Designing a minibinder for an archaeal DUF3786 protein

The surface covered by the binder is a group of strands with adjoining loops and the edge of a helix, where exposed valines, leucines and isoleucines lie among polar side chains and backbone groups. It belongs to a DUF3786 domain-containing protein from a Nitrososphaeria archaeon. The 64-residue binder meets it with two helices and the loop between them.

Target sequence: MISSYKKIFSPSLEEEILRSFEDLEKCEMLEASRRCGIVYLGDPEKKGCKRFVVNVLNKTFSVDIDKREVLDLILGKPAPKELSLIIVRYITYSTSGKVTDTWVTYEKIPGAKEYLELFRKLVIRPLVRVFGENPEKYEIVCKRLGGKKERLGGISYSFLFLPKIQLLTQLWKAGREEYSTPMANLSFNSSVKHYLSARDLLIVGKIMVEMMEAELKKIT

Starting binder: MSKKERKKAIERIERRLIELLEELQQAKQNGGSSGYFSDEQAEAIIKTLRREIREIRKKIRKEK

Co-folded model of the target and the binder:
Amino acid sequence: MISSYKKIFSPSLEEEILRSFEDLEKCEMLEASRRCGIVYLGDPEKKGCKRFVVNVLNKTFSVDIDKREVLDLILGKPAPKELSLIIVRYITYSTSGKVTDTWVTYEKIPGAKEYLELFRKLVIRPLVRVFGENPEKYEIVCKRLGGKKERLGGISYSFLFLPKIQLLTQLWKAGREEYSTPMANLSFNSSVKHYLSARDLLIVGKIMVEMMEAELKKIT
Amino acid sequence: MSKKERKKAIERIERRLIELLEELQQAKQNGGSSGYFSDEQAEAIIKTLRREIREIRKKIRKEK
Repeated sequence: MISSYKKIFSPSLEEEILRSFEDLEKCEMLEASRRCGIVYLGDPEKKGCKRFVVNVLNKTFSVDIDKREVLDLILGKPAPKELSLIIVRYITYSTSGKVTDTWVTYEKIPGAKEYLELFRKLVIRPLVRVFGENPEKYEIVCKRLGGKKERLGGISYSFLFLPKIQLLTQLWKAGREEYSTPMANLSFNSSVKHYLSARDLLIVGKIMVEMMEAELKKIT
Repeated sequence: MSKKERKKAIERIERRLIELLEELQQAKQNGGSSGYFSDEQAEAIIKTLRREIREIRKKIRKEK
């Protein structure tokens, strides 16, 4: 982990996860379910049955409120801690914003200024490095993760990362000019500010790229 | 992990997913969408779980 990246957590990733669960337990579960577009399951006759069920891309996770655990249902084990934090924060701290069909770049998100260099390092540069010379594999990976091709600049795919969080990846091949290099971007639906902070969206972008890299390894 | 241990782990995952699918379908039939989730979100999760169960069943067959 890049040392400046570790500093975005206060005091630590593990303590943020715990605090987020403590706050989630205080939420009205039906209202959280409705505003986030997720499923809440509770059985008043069984203790320890309170949980949410949510898709992240084309994968299903449970959020067990009583055990304070996010479970990857495919693998049958805890989700990675960064993803666990994002899921719990998405449920706990969101407000009821209407999902919009416009795209914004990371720098336009309130509070993004502090994280711009990390976003370039952890999201943009890896997209270019991994896919810039291999747009055919980029498209295969995007489709495997449930992406929809878009009629926008470059080779564009949109994703439903969380029910109210949409991502757009774009890849441009190098031009014919001397010293031209490939380019990439990762954008968000303009309503994301109602659900996650700029810090959280940096983590989302990092996770997305890591998932794309992991998917690429399965096909190479 | 041994081949037998992997197969048992896959079978546990299948049971967990089937139980969740049944619980979601039952909650939906009992009017769960009115207070617990939207119909659209429940259908999205049910569709994903059915696909995942089918893929897991393929893996179980390959582990023979």

Every structure and outcome here is a computational prediction, and none has been measured. All swaps are made in the binder, and each trial is compared with the current lead, initially the starting design.

1. What happens with G35H in the loop and Q41S in the second helix? The pair is predicted to stabilize the complex and becomes the current lead. Gly35 only grazed the target, whereas His35 rests against target Leu41. Ser41 keeps the glutamine's hydrogen bond to the backbone of target Gly37. Binder Ser34 and Arg16 also gain hydrogen bonds to the backbone of target Gly42 and Leu73, respectively. A better-seated loop may explain the gain, though neither swap is tested alone.

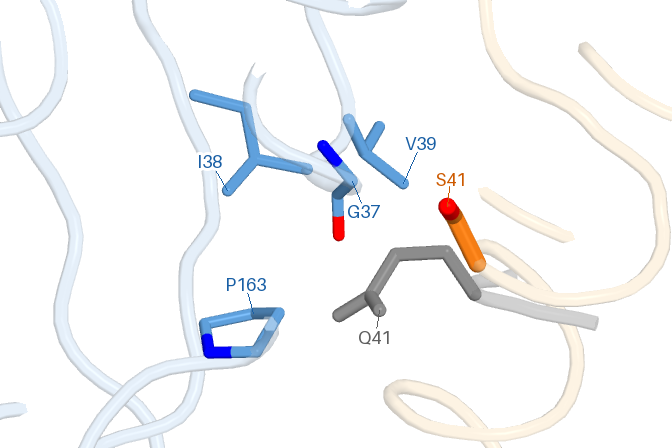
Q41S is shown with the old side chain in gray, the new one in orange, and target Gly37, Ile38, Val39 and Pro163 in blue. The close-ups each come from a single predicted structure, whose polar contacts are dashed; only those that persist from model to model count as bonds in the text.

2. How does L17V in the first helix fare alongside F37E in the loop? The variant scores far below the current lead. Leu17 reached target Leu73 and Ile74, but the shorter valine makes no lasting contact. Glu37 hydrogen-bonds to target Ser33, giving up the phenylalanine's hold on target Val39, and binder Ser34 loses its contacts. The new polar bond seems poor compensation for the lost nonpolar packing.

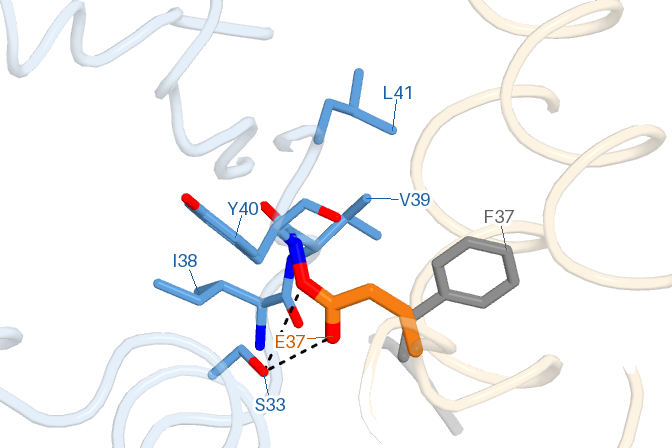
F37E is shown near target Ser33, Ile38, Val39, Tyr40 and Leu41.

3. What do A44E, R51A and E52L do to the second helix? The predicted effect is strongly negative, and the binder has no reliable placement. In the current lead, binder Ala44 hydrogen-bonds through its backbone to target Asn55, binder Arg51 to the backbone of target Asn58, and binder Glu52 to target Thr60. Alanine and leucine cannot supply side-chain hydrogen bonds, and glutamate may crowd position 44, but their shares cannot be separated.

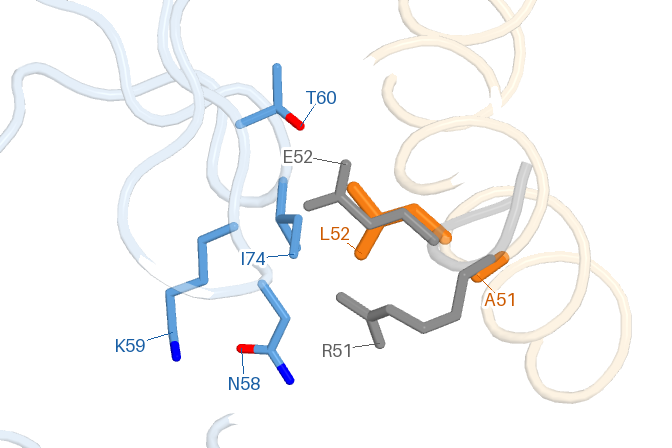
E52L and R51A appear with target Asn58, Lys59, Thr60 and Ile74.

4. And S33G, Y36E and S41L, in and just beyond the loop? These are predicted to destabilize the complex greatly, leaving the binder's position uncertain. Binder Ser33 had no lasting contact, but Tyr36 lay against target Leu30 and hydrogen-bonded through its backbone to target Ser33 and Tyr40. Glutamate replaces that ring with a charge, while leucine removes the hydroxyl of binder Ser41. Either could unseat this region.

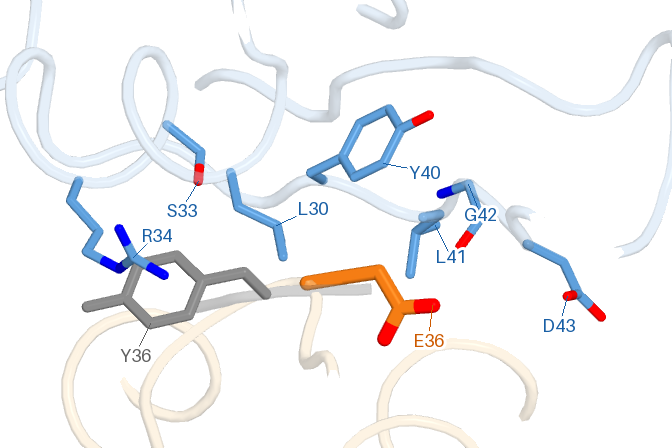
Y36E is shown among target Leu30, Ser33, Arg34 and Tyr40.

5. What follows from L20V and L49S, one in each helix? The result is inferior by the score. Val20 still touches target Val53, and Ser49 hydrogen-bonds to target Thr60, against which the leucine used to pack. Binder His35 gains a bond to the backbone of target Gly42, but binder Arg16 and Leu24 lose packing on target Leu73 and Leu41. The smaller side chains probably fill the interface less well.

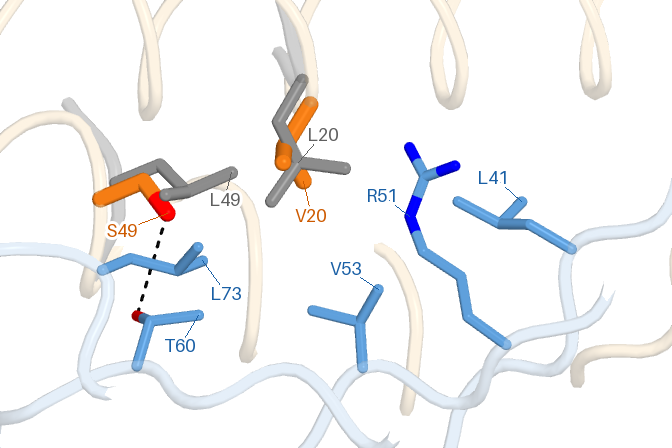
L20V and L49S are drawn with target Leu41, Arg51, Val53, Thr60 and Leu73.

6. How do Y36F and S41V compare with the current lead? They score below it. Phe36 merely brushes the target, without the tyrosine's contact with target Leu30 or its backbone hydrogen bonds. Val41 touches target Gly37 and Ile38 but has no hydroxyl to bond with. Since phenylalanine has the same backbone as tyrosine, losing those backbone bonds suggests that the loop has shifted.

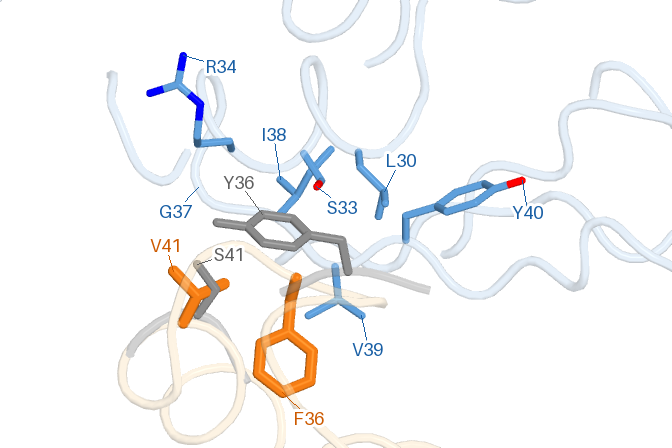
Y36F and S41V appear beside target Leu30, Ser33, Gly37, Ile38 and Tyr40.

7. What if L20D and T48D put an aspartate in each helix? The predicted effect is heavily negative, with no dependable bound arrangement. Binder Leu20 covered target Val53, while binder Thr48 hydrogen-bonded to target Asn55 and touched target Asn58 and Lys59. Burying a carboxylate against valine would cost it its surrounding water, a likely penalty, although the threonine's loss may matter too.

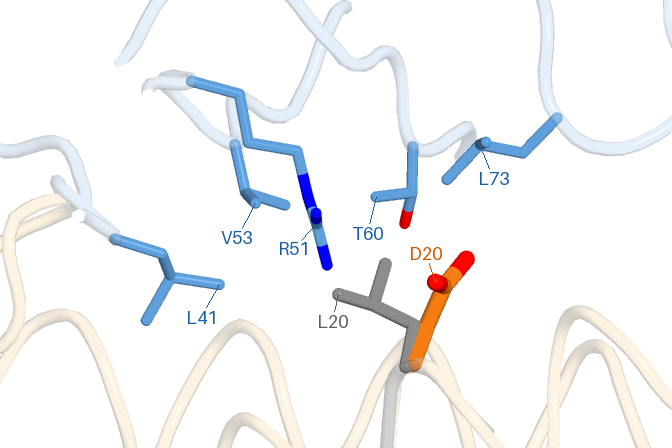
L20D is shown near target Leu41, Val53 and Leu73, with the variant laid onto the earlier design's pose.

8. Where do L24K, L49E and E52I take the design? It falls far below the current lead in score and finds no convincing position on the target. Binder Leu24 lay on target Val39 and Leu41, and binder Leu49 on target Thr60, and both now become charged. Ile52 cannot make the glutamate's hydrogen bonds to target Thr60. The set plausibly puts charge where packing is needed and removes it where it was useful.

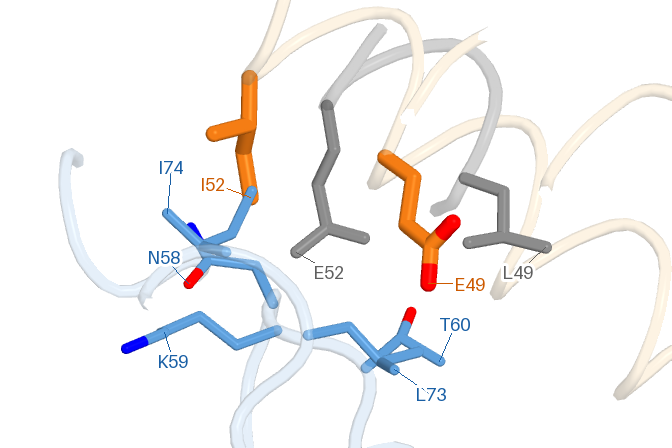
E52I and L49E are shown near target Lys59, Thr60 and Ile74, with the variant superimposed on the earlier design's pose.

9. What comes of Y36V, F37N and S41Y? Together they are predicted to destabilize the complex. Val36 and Asn37 lose the hold that the rings had on target Leu30 and Val39, and neighboring binder Ser34 and His35 also lose contacts. Tyr41 trades the serine's bond to target Gly37 for one to target Lys164, which apparently cannot make up for a loosened loop.

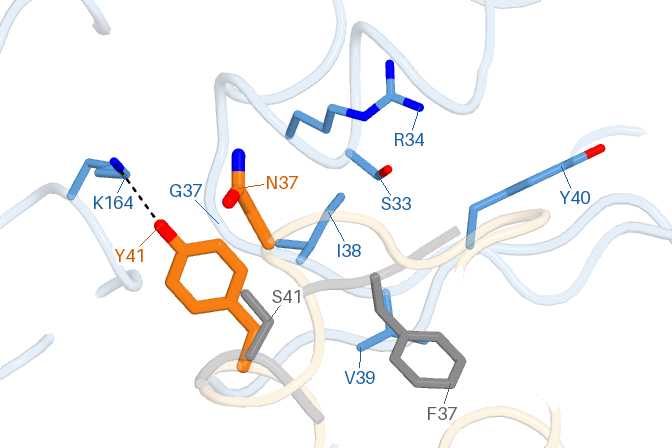
S41Y and F37N are drawn with target Gly37, Ile38, Val39 and Lys164.

10. What about R16F in the first helix with I45S in the second? This pair is far inferior by the score. Phe16 packs against target Val53, Ser62 and Leu73 but lacks the arginine's hydrogen bond to the Leu73 backbone. Ile45 sat on target Val53, Val54 and Asn55, a strand that serine hardly reaches. Binder Ser34 and His35 lose contacts as well, suggesting that the whole binder settles differently.

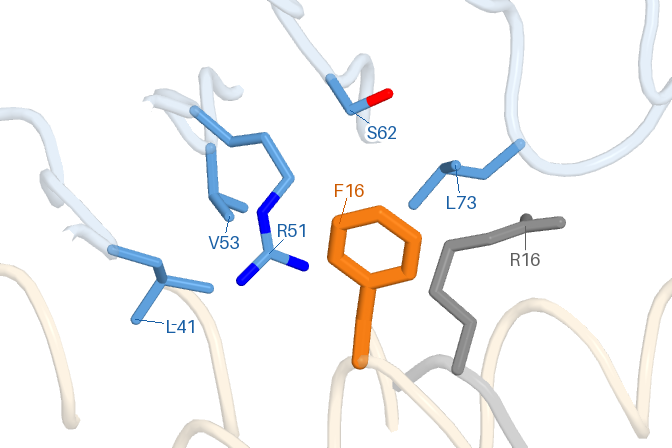
R16F is shown with target Val53, Ser62 and Leu73, with the old binder laid onto the new pose.

11. How does the complex respond to I13A and R16E in the first helix, plus S34D in the loop? The predicted effect is positive, and this becomes the current lead. Ala13 still touches target Ile74. Glu16 loses the bond to target Leu73, but binder Arg12 gains one to the backbone of target Ile74. Asp34 keeps the backbone pairing with target Gly42 and the contact with target Pro44, despite a like charge nearby on target Asp43. These mixed changes do not clearly explain the gain.

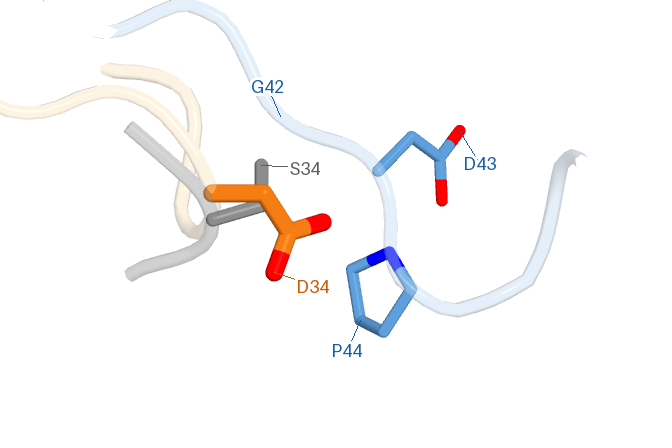
S34D appears beside target Gly42, Asp43 and Pro44.

12. What results from L20F and E23Q in the first helix and I45L in the second? They are predicted to destabilize the complex severely, and the binder cannot be placed with confidence. Binder Leu20 and Ile45 both packed on target Val53, where a larger ring or different branching may fit poorly. Neutral glutamine also cannot keep the salt bridge between binder Glu23 and target Arg51. Even chemically similar replacements can be costly in combination.

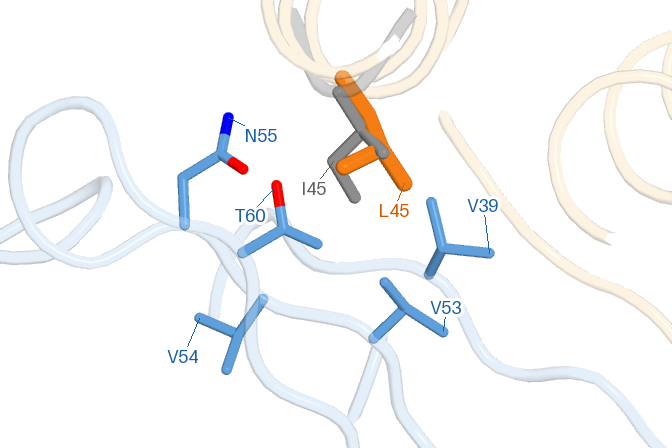
I45L is shown against target Val39, Val53, Val54, Asn55 and Thr60.

13. What is the effect of A13R and R51I, one on each helix? The variant scores below the current lead. Arg13 touches target Gly76 instead of Ile74, and binder Arg12 loses its bond to the backbone of that isoleucine. Ile51 gives up the arginine's packing and hydrogen bond at target Asn58, while binder Glu52 slips off target Lys59. Both helices seem to lose some grip.

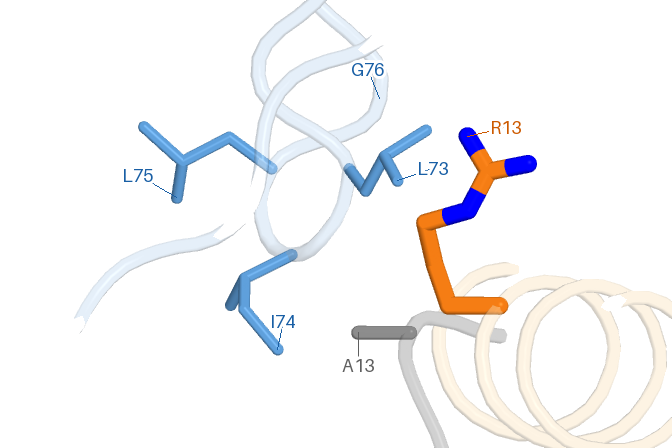
A13R is drawn with target Leu73, Ile74, Leu75 and Gly76.

14. And A13V in the first helix, with A42K and I45A in the second? The design is greatly inferior by the score, with no trustworthy placement. Binder Ala13 touched target Ile74, and binder Ala42 grazed target Val39, where lysine adds bulk and charge. Alanine at binder position 45 probably leaves a gap over target Val53. Every variant replacing Ile45 scores far lower, though each carries other swaps.

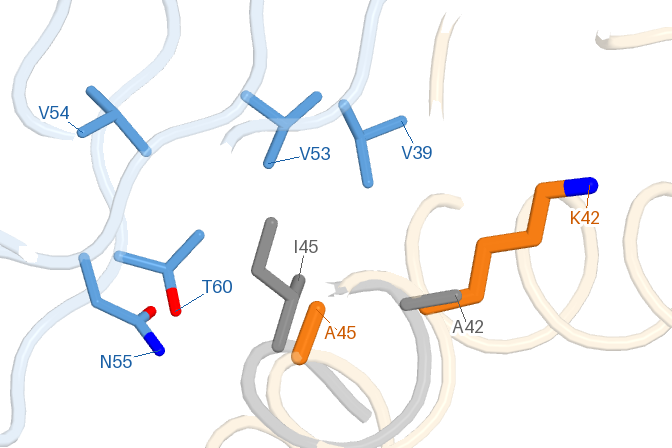
I45A and A42K are shown near target Val39, Val53 and Asn55, with the variant overlaid on the earlier design's pose.

15. What do R12N and L17E in the first helix bring, together with E52R in the second? The predicted effect is about neutral, so the current lead stays. Asn12 hydrogen-bonds to the backbone of target Leu73 and Ile74, as arginine did, while Glu17 loses the leucine's contact with target Leu73. Arg52 gives up the bonds to target Thr60 and sits near the like charge of target Lys59, but forms a salt bridge with target Asp72. Gains and losses may cancel, and binder Leu17 and Glu52 appear replaceable in this combination.

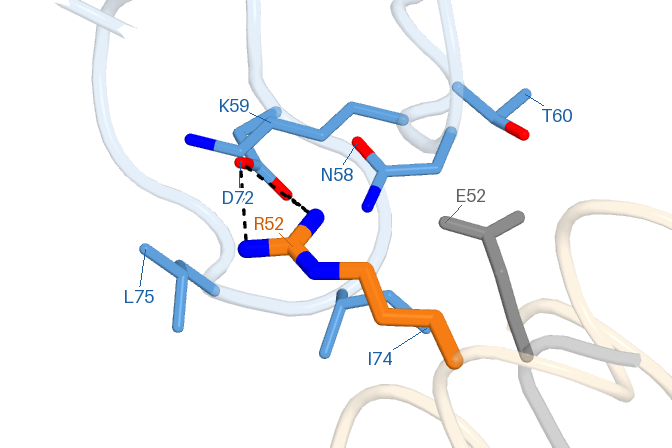
E52R appears with target Lys59, Thr60, Asp72 and Ile74.

16. What happens with E16R in the first helix and G32S in the loop? The pair is superior by the score and is carried forward. Glu16 only skimmed target Leu73, whereas the restored arginine hydrogen-bonds to the backbone of target Leu73 and Ile74 and touches target Gly76. Binder Leu17 and Ile56 gain packing on target Ile74, while binder Arg12 and Glu52 lose contacts there. Arginine suits exposed backbone carbonyls, but Ser32, though no more in contact than the glycine, could contribute through loop shape.

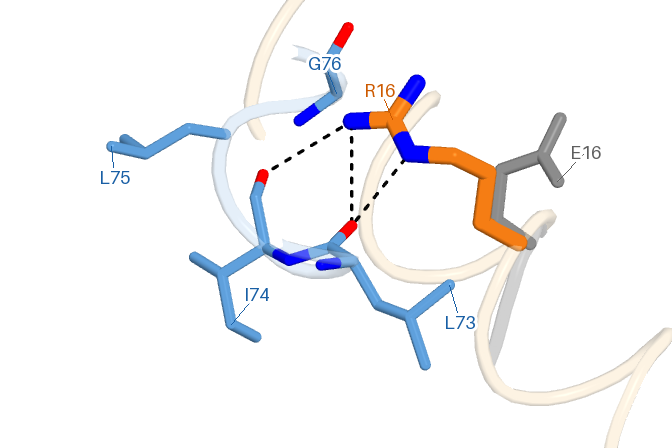
E16R is shown beside target Leu73, Ile74, Leu75 and Gly76.

The design from trial 16 is the best overall. It carries I13A, G32S, S34D, G35H and Q41S, scores far above the start, and has a confidently predicted interface.

Final binder: MSKKERKKAIERAERRLIELLEELQQAKQNGSSDHYFSDESAEAIIKTLRREIREIRKKIRKEK

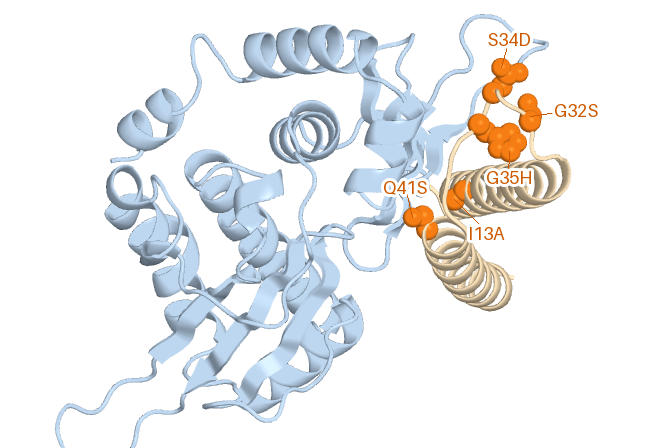
The whole final complex shows the target in pale blue, the binder in pale orange, and side chains that differ from the start as orange spheres.

What, then, does this target want? Because the swaps come in groups, the evidence for any single position is indirect. The predictions favor a closely fitted nonpolar center, with binder Leu20 and Ile45 on target Val53, binder Leu24 and Phe37 on target Val39, and binder Leu49 on target Thr60. In the binder's loop they favor Tyr36 against target Leu30, His35 against target Leu41, and backbone pairing with target Tyr40 and Gly42.

Around that center, they favor polar side chains with partners: binder Arg16 for the backbone of target Leu73 and Ile74, binder Glu23 for target Arg51, binder Ser41 for target Gly37, binder Thr48 for target Asn55, and binder Arg51 for target Asn58. Binder position 13 does well with a small alanine, and position 52 with a long charged side chain that reaches target Thr60 or Asp72. The predictions argue against charging, shrinking or reshaping the central nonpolar residues, removing the loop's aromatic rings, and replacing the surrounding hydrogen-bonding side chains with purely nonpolar ones.